An arginine projecting from a helix marked the binding site on the target, a putative ester cyclase from Actinomycetota. A second arginine lay one turn along, with a hydrophobic patch and a strand nearby. The binder was a 114-residue nanobody.

Target sequence: MLADPAAQAYTQEELRNLEVVRALRRATVEGRKAYMSPGVRIHRRGMAHLAARSGASYTPEGLPDRADEIHAMIAKGDRVWAVWTIHATHDGHLFGQEPTGRPVEVLEVGIWRLADGKVVEAWFLADEYALAQTFGLLP

Starting nanobody: QVQLVESGGGLVQVGGSLRLSCVVSGSVSNMLEIGWYRQAPGKRREMVADIWIGGSAEYAGSVKGRFTISRDNAKKTSYLQMNNVKPEDTGVYYCRLLSAPAYWGQGTQVTVSS

Predicted complex (target, then binder):
Amino acid sequence: MLADPAAQAYTQEELRNLEVVRALRRATVEGRKAYMSPGVRIHRRGMAHLAARSGASYTPEGLPDRADEIHAMIAKGDRVWAVWTIHATHDGHLFGQEPTGRPVEVLEVGIWRLADGKVVEAWFLADEYALAQTFGLLP
Amino acid sequence: QVQLVESGGGLVQVGGSLRLSCVVSGSVSNMLEIGWYRQAPGKRREMVADIWIGGSAEYAGSVKGRFTISRDNAKKTSYLQMNNVKPEDTGVYYCRLLSAPAYWGQGTQVTVSS
């Protein structure tokens, strides 16, 4: 009989970090700021490319009903990895476009580095191709 | 092989109570969060309640104060106590385990009748 030894026992720091990221994924955009350290570094190159093509930044007001469905989440040391699907409706201005009412379904992966219960660095990759397709930003 | 098996569904009268159980079998890396979701005909699946590995629980607004989620980590089981049920609570109730990856049960039908 296999006991849960295949499940890595998390340290207390790792459990705390997992709880922070879980809370972060469920918080409002404003509420997420409480989990960020001063001087946090965010790496989001795919979204930067999309903003450049549209001439407008991503704005969370474009997807006011956004909800994230987490598919997997793990911790090791001071880092957390997760993959989730964004479920939203285009109900606000986004990428310079008027609301269309279209559904937005986008897979995203994130890695967070944490210290003292706060995010100090993060890397994100979303399905920016799907976003570009949805918003007519492909060449 | 990880399996989630829901039980305890069935017919319940408006204002009545029902207790659902979800048993996790097999080897999992971590049981970070166990949740209950429901789907009514023609609607999207929605979160009802979930409970974190540390015991912290969250509820959908529509069920808060009426439903209680709990987990027994030793038995690898979650319970959803449904009190004062309403017709809008009718649907298929699914257990979800967040690990790496997430796992879903096959669902159990709950039908609220007047």
């Amino acid at each position: 009989m296999l006991a849960d030894p295949a499940a890595q026992a998390y340290t207390q720091e790792e459990l705390r970090n997992l709880e922070v990221v879980r809370a972060l994924r469920r918080a409002t955009v404003e509420g997420r700021k409480a989990y960020m350290s001063p001087g946090v570094r965010i790496h989001r190159r795919g979204m930067a490319h999309l903003a450049a093509r549209s001439g407008a930044s991503y704005t969370p007001e474009g997807l006011p009903d956004r909800a994230d469905e987490i598919h997997a989440m793990i911790a090791k040391g001071d880092r957390v990895w997760a993959v989730w699907t964004i479920h939203a409706t285009h109900d606000g201005h986004l990428f310079g476009q008027e609301p269309t009412g279209r559904p937005v379904e986008v897979l995203e992966v994130g890695i967070w580095r944490l210290a003292d219960g706060k995010v100090v660095e993060a890397w994100f990759l979303a399905d920016e191709y799907a976003l570009a397709q949805t918003f007519g930003l492909l060449p | 092989q990880v399996q989630l098996v829901e039980s305890g569904g069935g017919l319940v009268q408006v204002g009545g109570s029902l207790r659902l159980s979800c048993v996790v079998s097999g080897s999992v890396s971590n049981m970070l969060e166990i949740g209950w979701y429901r789907q009514a005909p023609g609607k999207r699946r929605e979160m009802v309640a979930d409970i974190w590995i540390g015991g912290s629980a969250e509820y959908a607004g529509s069920v808060k104060g009426r439903f209680t989620i709990s987990r027994d980590n030793a038995k690898k089981t979650s319970y959803l106590q449904m009190n004062n049920v309403k017709p809008e609570d009718t649907g298929v109730y699914y257990c979800r385990l967040l690990s790496a990856p997430a796992y879903w049960g096959q669902g159990t039908q709950v039908t609220v009748s007047s």

All structures and binding effects described here came from computation rather than measurement. Numbering is sequential along each chain and follows no antibody scheme. Residues belong to the binder unless identified as the target's.

In the starting model, E33, D50 and E58 formed salt bridges with target R22 and R26, while W52 lay against target L18, E19, R22 and M73. CDR1 reached target Y10, and CDR3 met the strand at target I70 and H71. Each variant was built from and compared with the reference, the best design up to that point.

## Variant 1: D50E and W52D

The affinity of the D50E/W52D variant was estimated to be far below that of the reference. In CDR2, D50 had paired with both target arginines, and W52 had covered the adjoining surface. No reliable pose emerged, but replacing a broad aromatic ring with a small carboxylate plausibly removed packing and crowded an already acidic region.

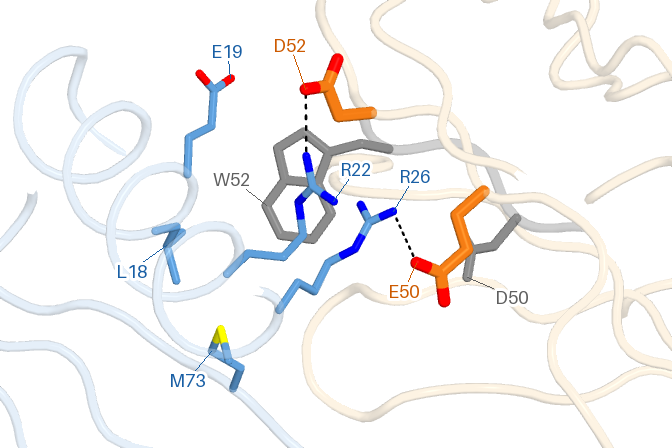
D50E and W52D, with old side chains in gray, new ones in orange and target L18, E19, R22, R26 and M73 in blue. The close-ups each come from a single predicted structure, whose polar contacts are dashed; some don't hold up in repeat predictions, and the text doesn't count them.

## Variant 2: E33L and A100M

The binder bearing E33L and A100M was predicted to underperform the reference. In CDR1, L33 still lay against target R22 but could not form the glutamate's salt bridges. In CDR3, M100 turned a marginal contact into packing with target A72 and I74. The lost charge pairing, with reduced packing at L32 and A102, probably outweighed that gain.

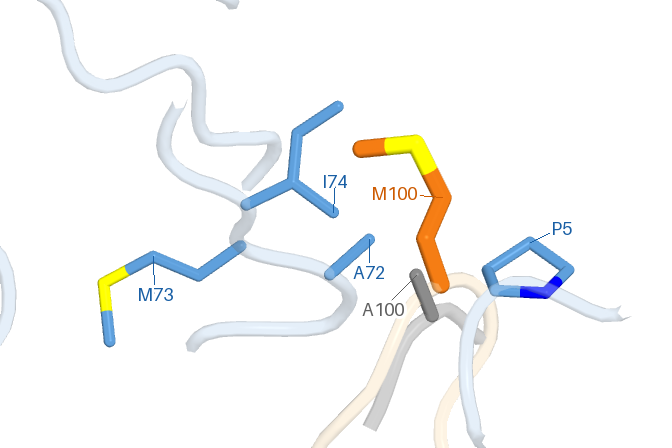
A100M beside target P5, A72, M73 and I74.

## Variant 3: L98I and S99L

With L98I and S99L in CDR3, the binder was expected to bind less tightly. L98 had rested on target I70, while S99 had only grazed target H71 to M73. The variant could not be placed with confidence, so contacts did not explain the decline. Altered branching or added bulk may have fitted the strand poorly.

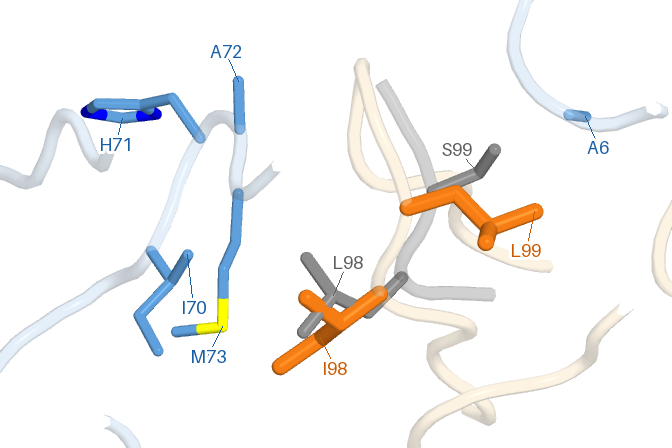
L98I and S99L near target A6 and I70 to M73.

## Variant 4: D50A and L98M

Once D50A and L98M were introduced, the nanobody became a much weaker binder in the model. Alanine could not replace the salt bridges from D50 to target R22 and R26, and methionine put a more flexible chain where leucine had met target I70. The pose was uncertain, leaving charge loss a plausible but untested cause.

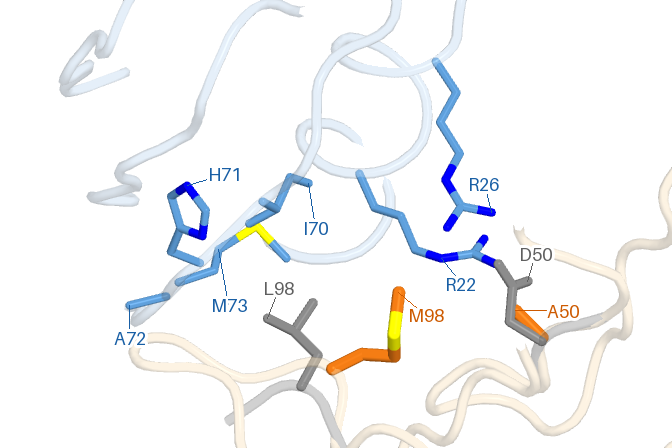
D50A and L98M laid onto the earlier design's pose, with target R22, R26 and I70 to M73.

## Variant 5: S29L and L98W

In the S29L/L98W variant, the predicted interaction with the target was greatly weakened. S29 in CDR1 had contacted target A7, and L98 had contacted target I70. Both replacements were larger and may have exceeded the available space, although there was no dependable pose in which to check.

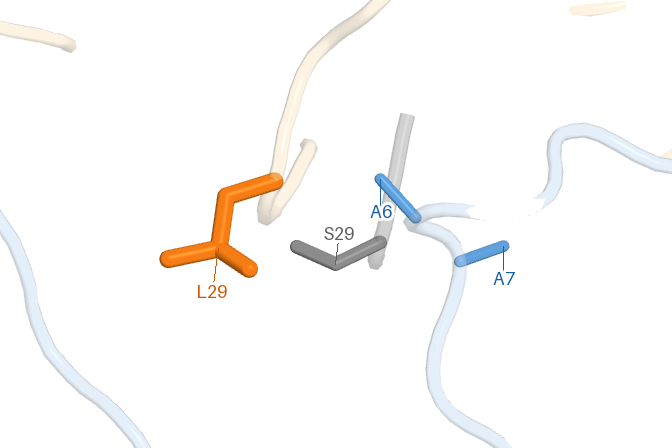
S29L beside target A6 and A7.

## Variant 6: N30V, A57T and E58D

The N30V/A57T/E58D variant had a higher estimated affinity than the reference. V30 gave up the asparagine's hydrogen bond to the backbone of target Q8 but stayed against target Y10, whose ring may favor a nonpolar neighbor. In CDR2, the shorter D58 kept the salt bridge to target R26 and lost that to R22, while position 57 made no stable contact before or after. None was tested alone, and all three entered the new reference.

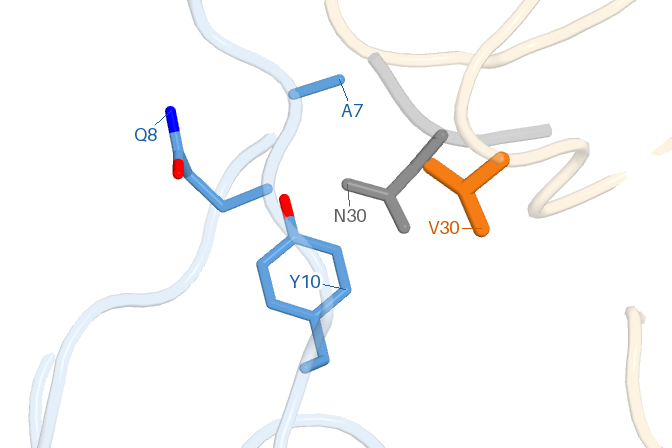
N30V beside target A7, Q8 and Y10.

## Variant 7: A100L and P101L

The binder bearing A100L and P101L outperformed the reference in the predictions. A100 had by now formed a main-chain hydrogen bond with target M73. L100 kept it and added hydrophobic packing against target I74. L101, like the proline, only brushed target H71 and A72, so any contribution may have come from freeing the CDR3 backbone. Both substitutions were carried forward.

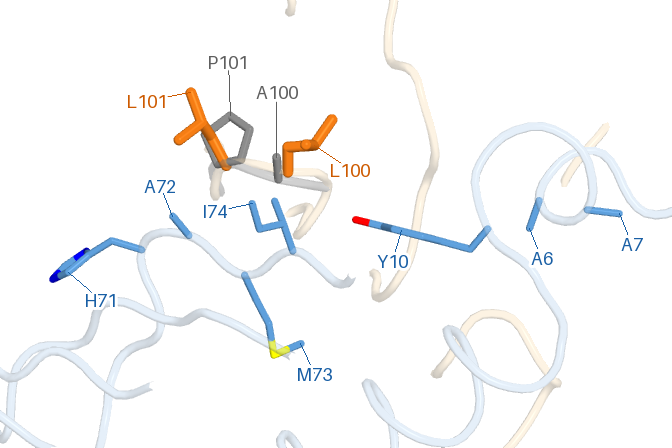
A100L and P101L near target Y10 and H71 to I74.

## Variant 8: R96F and S99P

With R96F and S99P, binding was expected to be far less tight. F96 exchanged a hydrogen bond to the backbone of target I70 for packing on that residue, and P99, like serine, scarcely reached target M73. Packing was lost between E33 and target R22, and between W104 and target E69. The rigid ring or the proline's restricted backbone may have distorted CDR3.

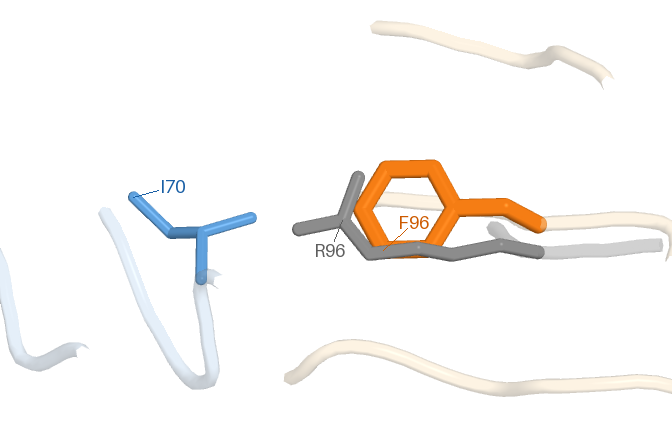
R96F beside target I70.

## Variant 9: R96L and L100N

Once R96L and L100N were introduced, the nanobody was predicted to become a tighter binder. L96 lost the hydrogen bond to target I70 and hardly touched it. N100 kept the main-chain bond to target M73 but no longer packed against target I74, and W104 lost its packing with target E69. The one gain, L98 against target M73, hinted at a better-seated loop but did not fully explain the improvement. This variant became the reference.

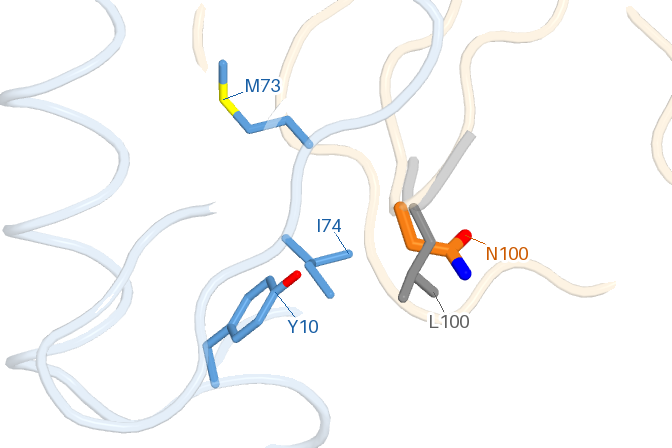
L100N beside target Y10, M73 and I74.

## Variant 10: L32I and E33T

In the L32I/E33T variant, the modelled interaction was weakened. The pose shifted, with I32 keeping target Y10 but trading target L18 for M73. T33 made no lasting contact in place of the glutamate's salt bridges, and D50 also lost its bridge to target R22. New contacts, including a hydrogen bond from S56 to target E19, apparently did not compensate.

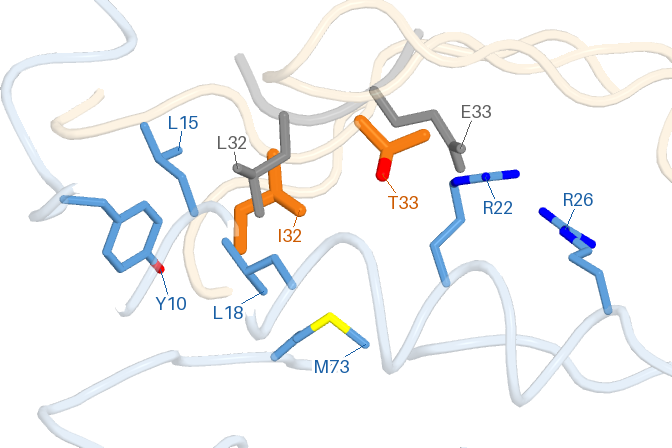
L32I and E33T with target Y10, L18, R22, R26 and M73.

## Variant 11: E33D, D58E and N100G

The affinity of the E33D/D58E/N100G variant was estimated to be close to that of the reference. D33 still paired with both target arginines and E58 with target R26, suggesting that charge mattered more than length at these positions. G100 retained the main-chain bond to target M73 and added a backbone hydrogen bond to target D4. S29 and S99 gained contacts, while V30 lost target A6 and A9. The reference was retained.

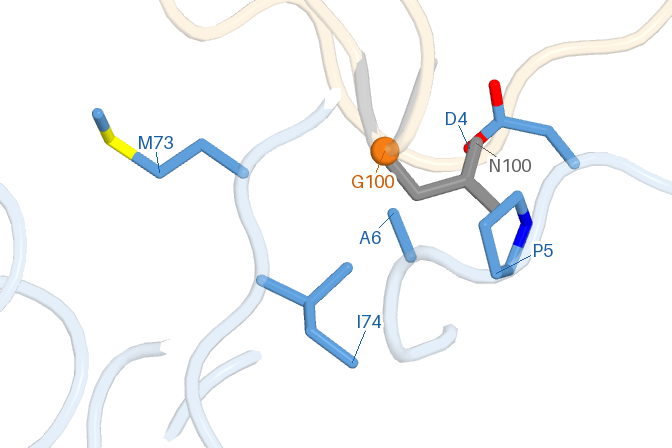
N100G near target D4, P5, A6, M73 and I74.

## Variant 12: V30F, L32G and N100A

The binder bearing V30F, L32G and N100A was computed to fall far short of the reference. G32 had no side chain to replace the leucine on target Y10 and L18. In a shifted pose, F30 left target A6 and A9 and covered target Y10, L15 and L18, while A100 kept the bond to target M73 and added one to target D4. The rearranged CDR1 packing seemed the likelier source of the loss.

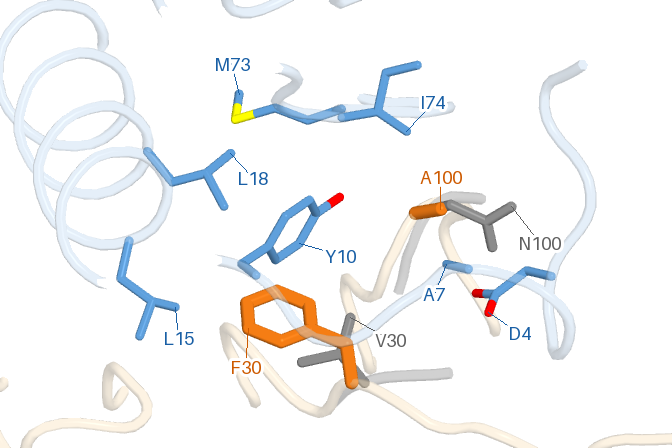
V30F and N100A with target D4, Y10, L15, L18 and M73.

## Variant 13: W52Y, S56G and A102V

With W52Y, S56G and A102V, the binder was expected to bind much less tightly. W52 had spanned target L18, E19 and R22, S56 had skimmed target R22, and A102 had sat against target I70 and H71. No trustworthy pose was obtained. Tyrosine's smaller ring, a looser CDR2 or crowding by valine at the strand could each have contributed.

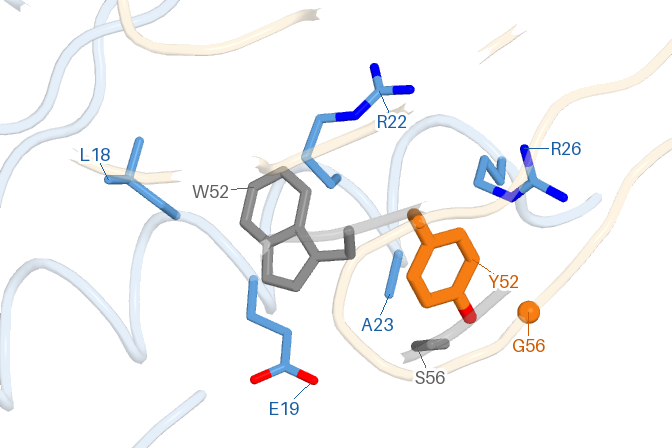
W52Y and S56G beside target L18, E19, R22, A23 and R26.

## Variant 14: L32K and D50W

Introducing L32K and D50W made the nanobody a far weaker predicted binder. It adopted a different pose, in which K32 had no consistent partner and W50 lay on target A52. Placing a charge at the hydrophobic patch of target Y10 and L18, while removing an acid from the arginine pair, probably disfavored the original arrangement.

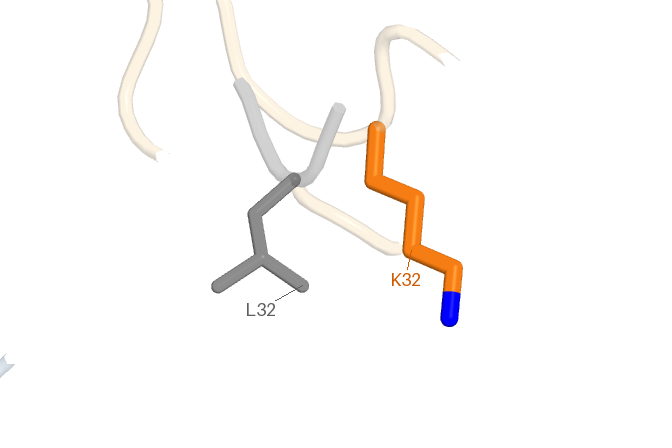
L32K, with the old binder laid onto the new pose and no target residue close enough to draw.

## Variant 15: I53T, L101P and A102F

In the I53T/L101P/A102F variant, the computed interaction was sharply weakened. I53 in CDR2 had packed against target A6, L101 had been peripheral, and A102 had shared a main-chain hydrogen bond with target H71. A phenyl ring may not have fitted where the backbones approached so closely. The pose was unresolved, however, and the polar threonine or restored proline could also have been responsible.

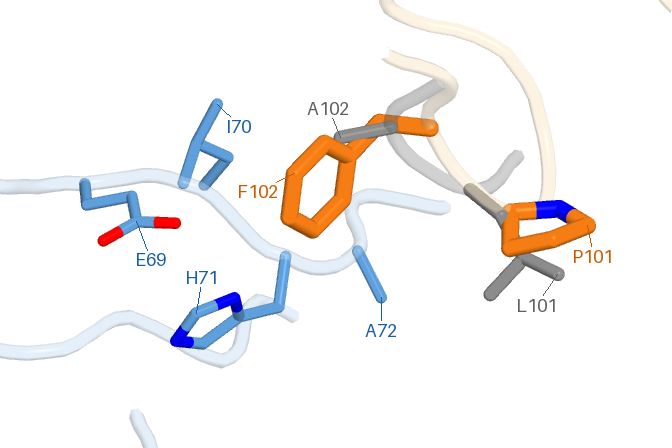
L101P and A102F laid onto the earlier design's pose, with target E69 to A72.

## Variant 16: E33Q and A102N

The estimated affinity of the E33Q/A102N variant was much lower than that of the reference. Q33 still reached target R22 and R26, but through hydrogen bonds instead of salt bridges. N102 kept its contacts with target H71 and exchanged packing on target I70 for a hydrogen bond to its backbone. Framework R44 lost target D65 and H87. Because glutamine preserves glutamate's shape, the missing charge was a likely factor, though it was not isolated.

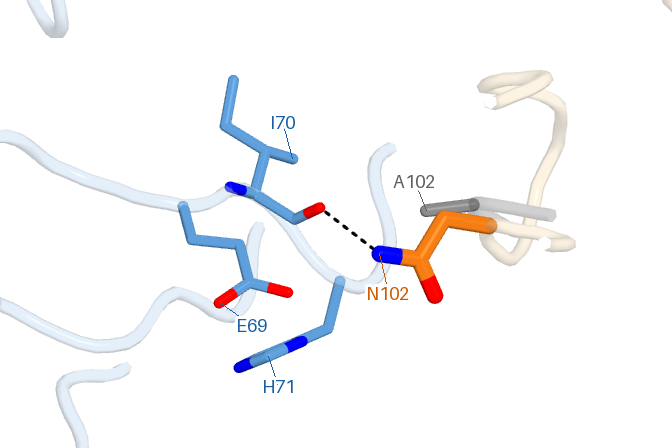
A102N beside target E69, I70 and H71.

## Variant 17: N100T and A102S

The binder bearing N100T and A102S was predicted to perform like the reference. Both main-chain bonds to the target strand persisted. T100 added packing against target I74, S102 hydrogen-bonded to the backbone of target I70, and W104 engaged target E69. These gains may have been offset as V30 lost target A9 and L98 lost target I70. Neither substitution was kept.

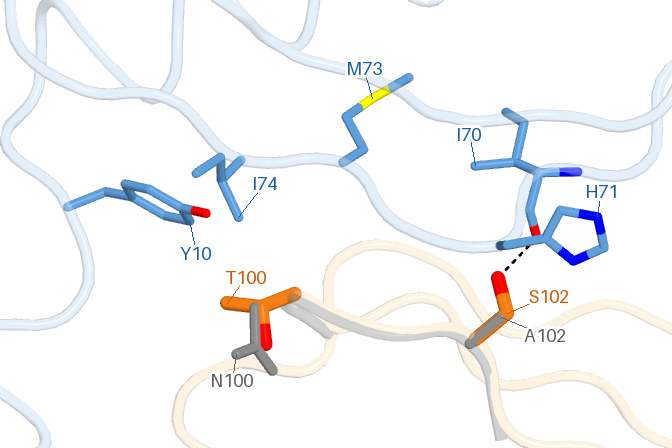
N100T and A102S with target Y10, I70, H71, M73 and I74.

## Resulting design and target preferences

Variant 9 was the best design overall, with a confidently modelled interface and predicted binding far better than at the start. It differed from the starting nanobody by N30V, A57T, E58D, R96L, A100N and P101L.

Final sequence: QVQLVESGGGLVQVGGSLRLSCVVSGSVSVMLEIGWYRQAPGKRREMVADIWIGGSTDYAGSVKGRFTISRDNAKKTSYLQMNNVKPEDTGVYYCLLLSNLAYWGQGTQVTVSS

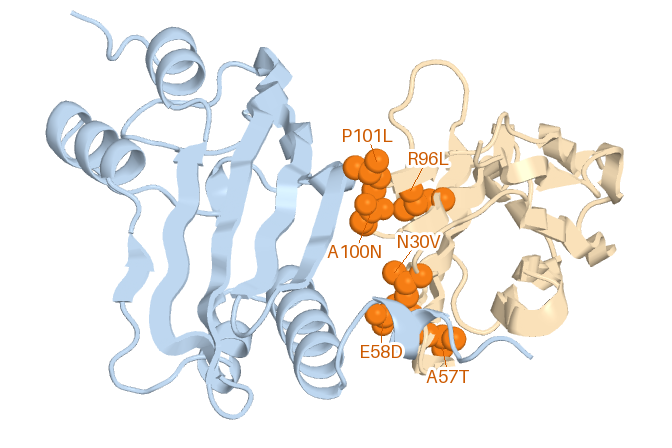
The whole final complex, with the target in pale blue, the binder in pale orange and side chains that differ from the start as orange spheres.

Because substitutions were always combined, preferences at single positions remained inferences. The predictions favored acids at binder positions 33, 50 and 58, facing target R22 and R26. Either aspartate or glutamate served at 33 and 58, whereas every variant that neutralized 33 or replaced D50 fared worse. Beside these charges, they favored hydrophobic side chains, with V30 and L32 around target Y10 and the broad W52 ring across target L18, E19 and R22.

Along the target strand, the predictions favored leucine at binder position 98 and main-chain hydrogen bonds from positions 100 and 102 to target M73 and H71. Position 100 accepted varied side chains, 102 did best with a small alanine or serine, and 96 did not require arginine. The changes to avoid, by these predictions, were removing charge opposite the arginines, replacing L32, W52 or L98, and adding bulk at 102.